Mutations in a minibinder against a bacterial DUF1330 domain-containing protein

Target sequence: MAAYLLGQVNIKDPTLWQQYVKAVGESLTPYKAKVLLRGQWHKQLVGSSQFEQSVVIEFGSGEQLESWFHSPTYQSLVPLRDKAAEVHISSYSN

Starting binder sequence: HNNLSKKEKKKKKEKEEKEEKAEMKFNFVSMIRSMFRKKGVDHELIEKVVEEMRPIISEAVEKDNYNAKEFREIAVKIYEKRKAAQ

The site spans a helical stretch of the target (P14, T15, W17, Q18), strand residues including N10, I11, Q40, E52, Q53 and E86, and nearby loops. The 86-residue binder meets it mainly through helix 1. All structures are predicted, and changes in binding are a model's assessment of those interfaces, not measurements. Each mutant is compared with the parent sequence, the best design up to that point.

1. M24L/H43Q changes two binder helices. M24, in helix 1, packs against target P14, T15 and Q18, while H43, in helix 2, only grazes target W41. Predicted binding is stronger, and this mutant becomes the parent sequence. L24 rests on P14 alone, and Q43 packs against W41. Leucine may suit the nonpolar proline ring and glutamine may fit better against the tryptophan, but their contributions cannot be separated.

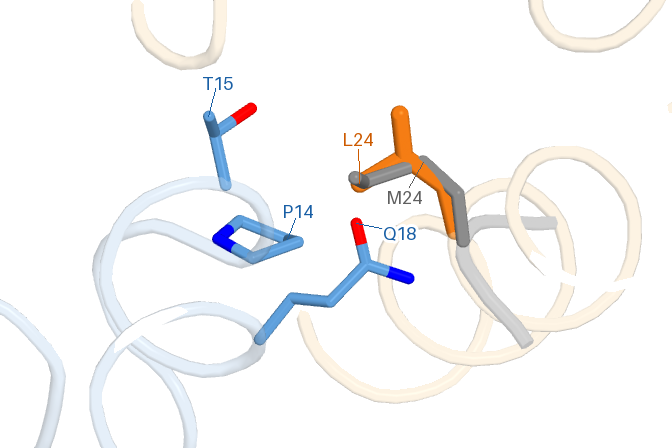
M24L beside target P14, T15 and Q18, with the old side chain gray, the new one orange and target residues blue. Here and below, any dashes link polar atoms that lie close in one sampled model; some don't hold up in repeat predictions, and the text doesn't count them.

2. L24F puts an aromatic ring in place of the leucine on target P14. The mutant is expected to be a weaker binder. F24 reaches target P14, T15 and Q18, and both its backbone and binder N27 hydrogen-bond to Q18. These added contacts do not explain the decline, though the rigid ring may fit less comfortably.

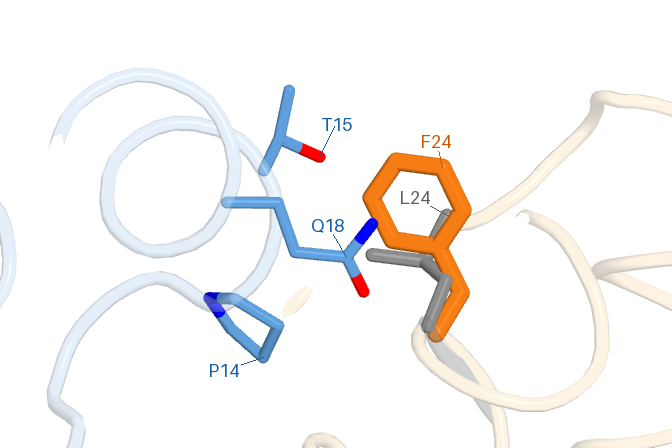
L24F with target P14, T15 and Q18.

3. L24E gives the same P14-facing position a negative charge. Predicted binding is much weaker. E24 leaves the proline and lies against target Q18, so the likely cost is the lost hydrophobic contact.

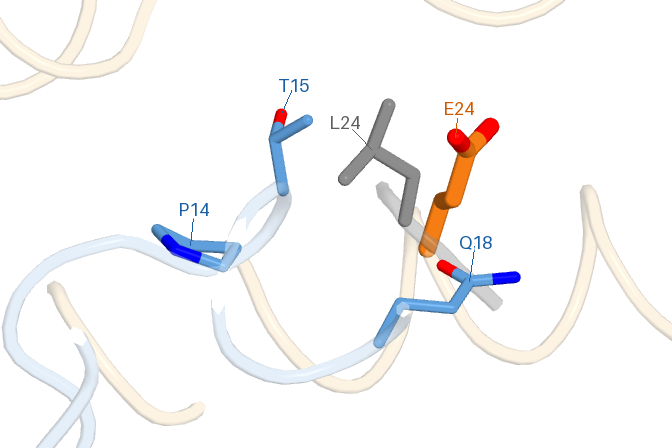
L24E near target P14, T15 and Q18.

4. L24R replaces the leucine on target P14 with a long, positive side chain. By the model, this mutant is far less likely to bind. R24 hydrogen-bonds to target Q18, but neither it nor binder N27 now packs on P14. Since both charges fare poorly, the position appears to need nonpolar character.

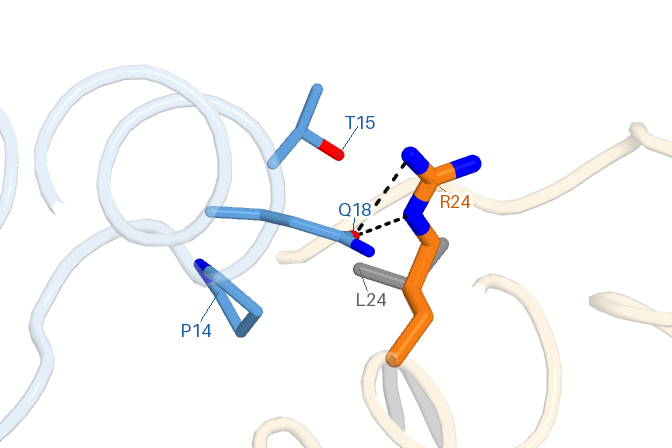
L24R alongside target P14, T15 and Q18.

5. S34A removes the hydroxyl from a helix 1 serine that sits against target N10 and E52. The mutation is predicted to be tolerated, with no clear gain, and is not kept. Alanine touches the same residues, suggesting that the hydroxyl contributes little.

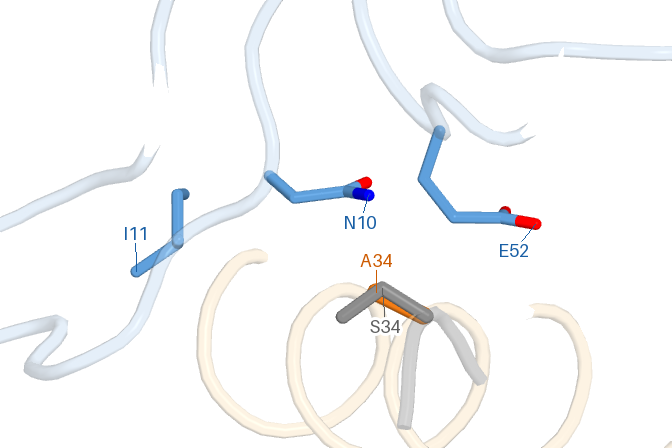
S34A with target N10, I11 and E52.

6. S34Q lengthens the polar side chain facing target N10 and E52. Predicted binding weakens. Q34 keeps both contacts and adds a hydrogen bond to the backbone of target I11, but binder R37 loses its packing on target Q50. The extra bulk may disturb the neighboring interface.

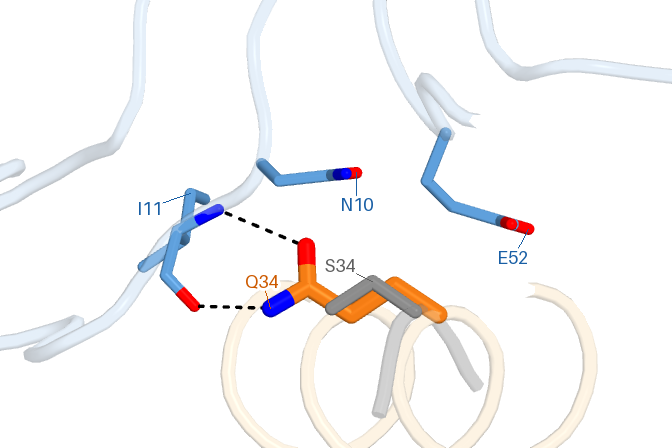
S34Q among target N10, I11 and E52.

7. F26L/K38H alters two helix 1 residues: F26 lies on target Q40, and K38 forms a salt bridge with target E86. The model rates this mutant less likely to bind. L26 only brushes target Q40 and Q53, and H38 makes marginal contact with target N10, Q50 and E86, although binder S30 gains packing on Q53. Either loosened position could be responsible.

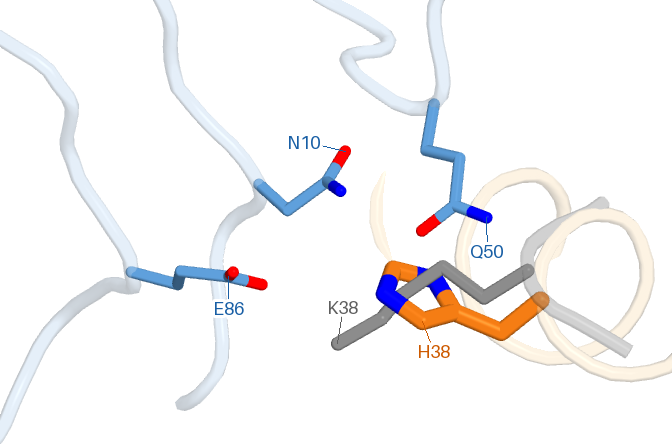
K38H with target N10, Q50 and E86.

8. S34K places a positive charge where serine touches target N10 and the acidic E52. A much weaker binder is expected. K34 packs on both but forms no salt bridge. Binder S30 gains a hydrogen bond to target Q40, while binder R33, R37 and K38 lose contacts with target E52, Q50 and E86, respectively. Crowding, perhaps with repulsion from those basic neighbors, is a plausible cause.

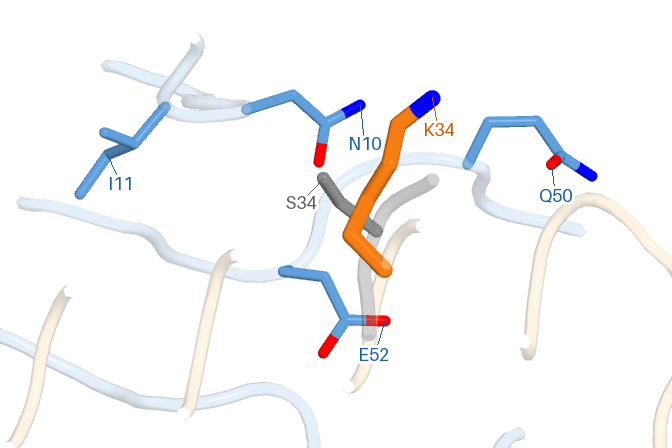
S34K near target N10, I11, Q50 and E52.

9. K11A shortens a lysine early in binder helix 1 that has no consistent contact with the target. Predicted binding is essentially unchanged, and the parent sequence stays. A11 likewise makes no lasting contact, as fits a position outside the interface.

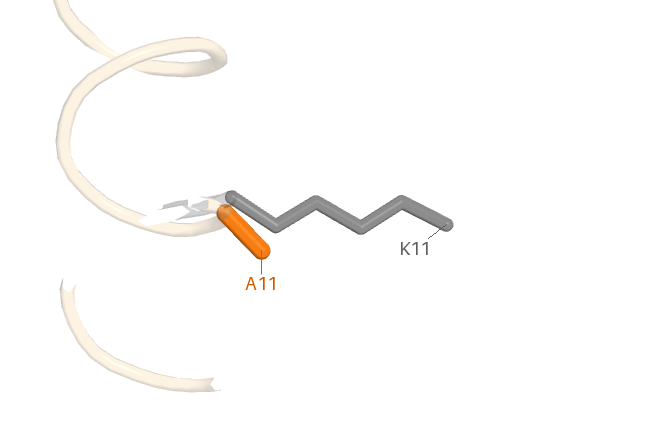
K11A, with no target residue near enough to be drawn.

10. F26L/K38T replaces the ring on target Q40 and the lysine paired with target E86. The pair is predicted to be tolerated, without improving on the parent sequence. L26 packs on Q40, while T38 merely skims target N10 and Q50. Neither the ring nor the salt bridge seems essential. Mutant 7 differs only at position 38, which points to histidine as its liability.

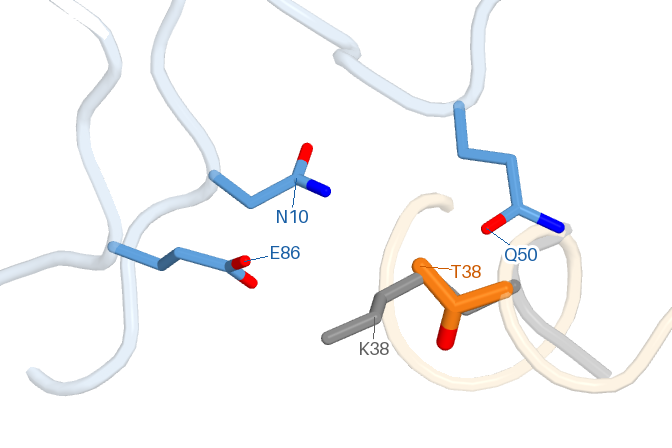
K38T beside target N10, Q50 and E86.

11. E20P/S34T changes E20, whose backbone hydrogen-bonds to target Q18, and the serine against target N10 and E52. Together the mutations are predicted to be damaging. P20 keeps the backbone bond, while T34 hydrogen-bonds to N10 but loses E52. Proline may strain helix 1, or the branched threonine may fit poorly; this mutant cannot distinguish the two.

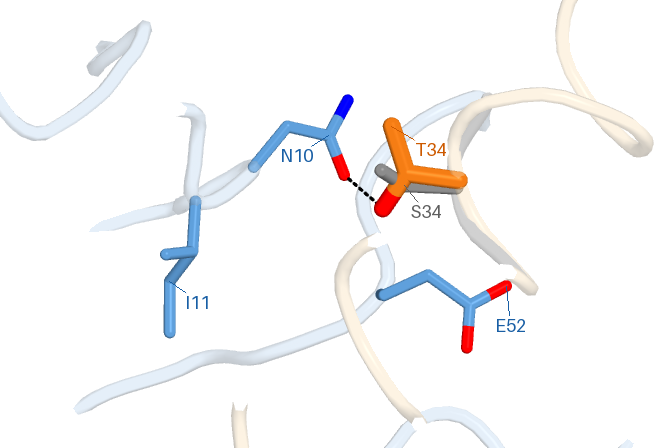
S34T with target N10, I11 and E52.

12. K38L exchanges the lysine that bridges to target E86 for a nonpolar residue. The mutant is about as likely to bind as the parent sequence, by the model, and is not adopted. L38 packs on target Q50 instead. As in mutant 10, the salt bridge appears dispensable.

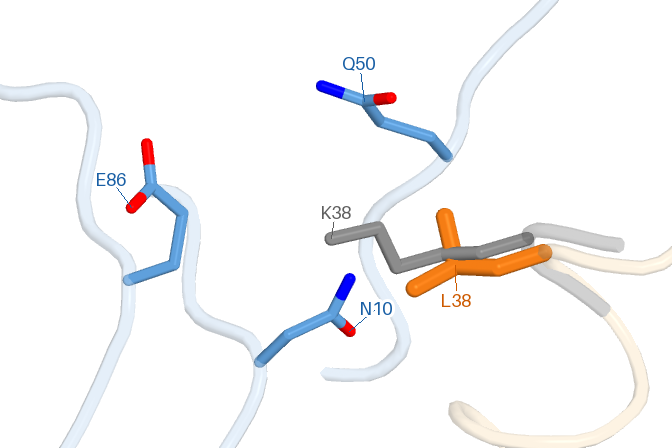
K38L near target N10, Q50 and E86.

13. K38R/Q43E keeps a positive charge opposite target E86 and makes the glutamine on target W41 acidic. Predicted binding is weaker. R38 retains the salt bridge and E43 still packs on W41, so the contacts offer no explanation. Arginine's larger head group or the new negative charge could be at fault.

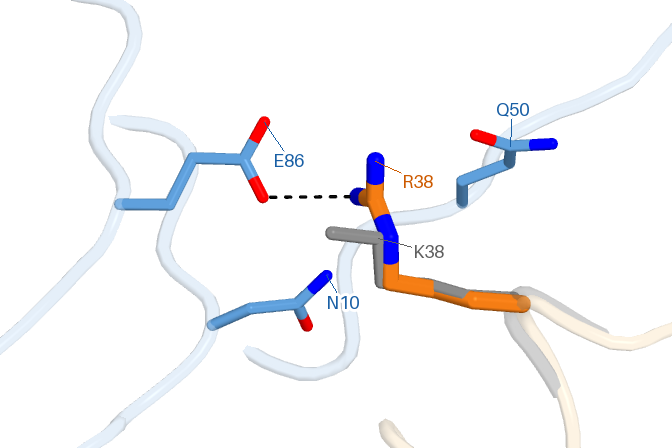
K38R alongside target N10, Q50 and E86.

14. S30N enlarges a helix 1 serine that hydrogen-bonds to target Q53. The result is expected to be a weaker binder. N30 packs against target Q40 and Q53 but lacks the hydrogen bond, which probably depends on the short reach of the serine hydroxyl.

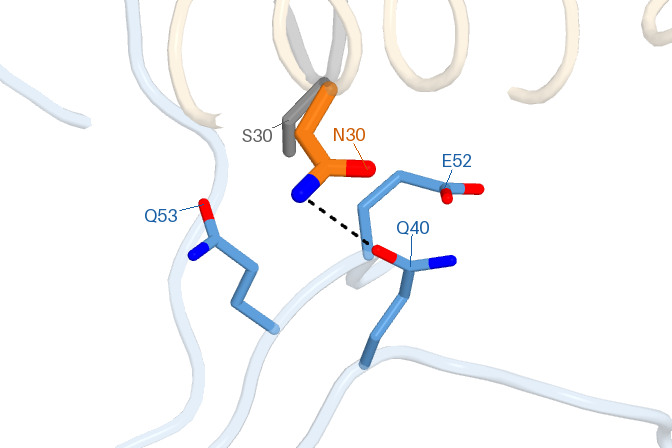
S30N with target Q40, E52 and Q53.

15. R37N shortens a helix 1 arginine that packs on target W41 and Q50, hydrogen-bonds to the backbone of target S49 and F51, and forms a salt bridge with target E52. The mutation is predicted to be severely damaging. N37 is left with only a hydrogen bond to E52. Asparagine evidently lacks the length, charge and array of donors needed to engage both loop and strand.

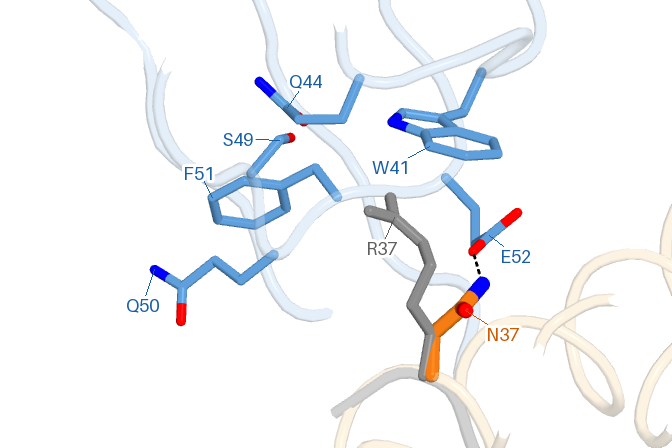
R37N among target W41, Q44, S49, Q50, F51 and E52.

16. E20L/S34D replaces the glutamate whose backbone bonds to target Q18 and the serine facing target N10 and E52. Predicted binding falls sharply. L20 keeps the backbone bond and adds packing on Q18, while D34 retains both neighbors and hydrogen-bonds to N10. Repulsion between D34 and E52 is a reasonable suspect, although neither mutation is tested alone.

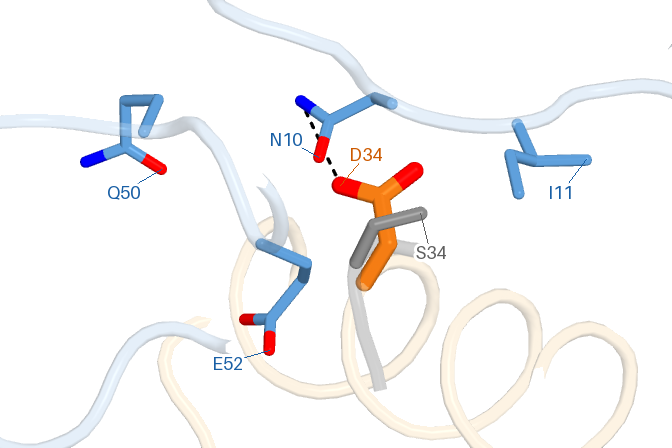
S34D beside target N10, I11, Q50 and E52.

17. F28I swaps a helix 1 ring that packs on target P14 for a branched aliphatic side chain. The mutant is expected to bind about equally well and is not carried forward. I28 still contacts P14, and binder E23 and the L24 backbone gain contacts with target Q18. Hydrophobic contact seems sufficient here, with or without a ring.

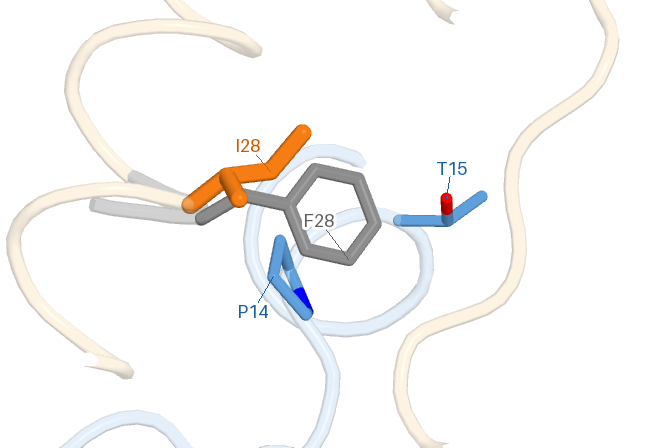
F28I with target P14 and T15.

18. Y66H changes a binder loop residue in glancing contact with target T15. The mutation is predicted to be advantageous and is retained. H66 touches T15 just as lightly, so direct contact does not account for the gain. An effect on the binder's own loop is possible.

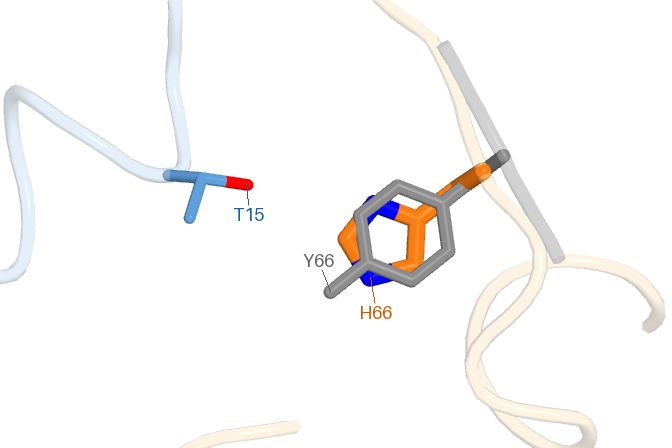
Y66H near target T15.

The best design is mutant 18, which carries M24L/H43Q/Y66H. Its interface is modelled with confidence, and its predicted binding is much stronger than that of the starting design.

Final binder sequence: HNNLSKKEKKKKKEKEEKEEKAELKFNFVSMIRSMFRKKGVDQELIEKVVEEMRPIISEAVEKDNHNAKEFREIAVKIYEKRKAAQ

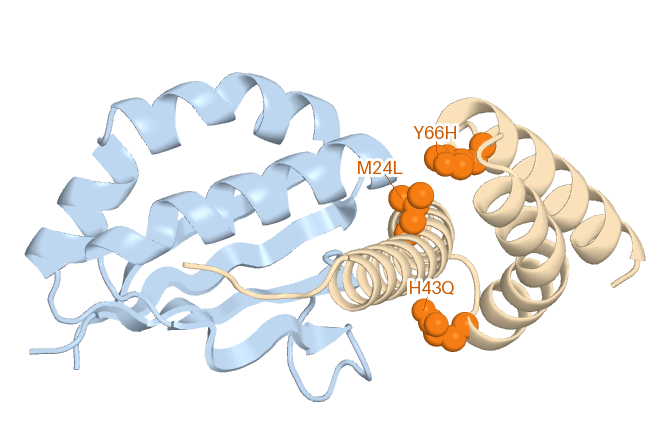
The final complex, with the target pale blue, the binder pale orange and side chains that differ from the start as orange spheres.

The predictions favor a binder helix that covers target P14 with nonpolar side chains and holds the neighboring strands and loop through polar contacts. Binder L24, F28 and M31 supply the cover, with leucine preferred over phenylalanine at 24 and isoleucine acceptable at 28. Arginine at 37 anchors the helix to target W41 and S49 through E52. Position 34 is best kept as small as serine or alanine, and serine at 30 suits the hydrogen bond to target Q53. Position 38 is more permissive, accepting lysine, leucine or, alongside L26, threonine. At the periphery, the model favors H66, and Q43 in combination with L24.

The changes to avoid, by these predictions, are a charge at 24, asparagine at 30 or 37, a long side chain at 34, and probably aspartate at 34 or histidine at 38. Added contacts alone are a poor guide, since several mutants gain hydrogen bonds while their predicted binding weakens.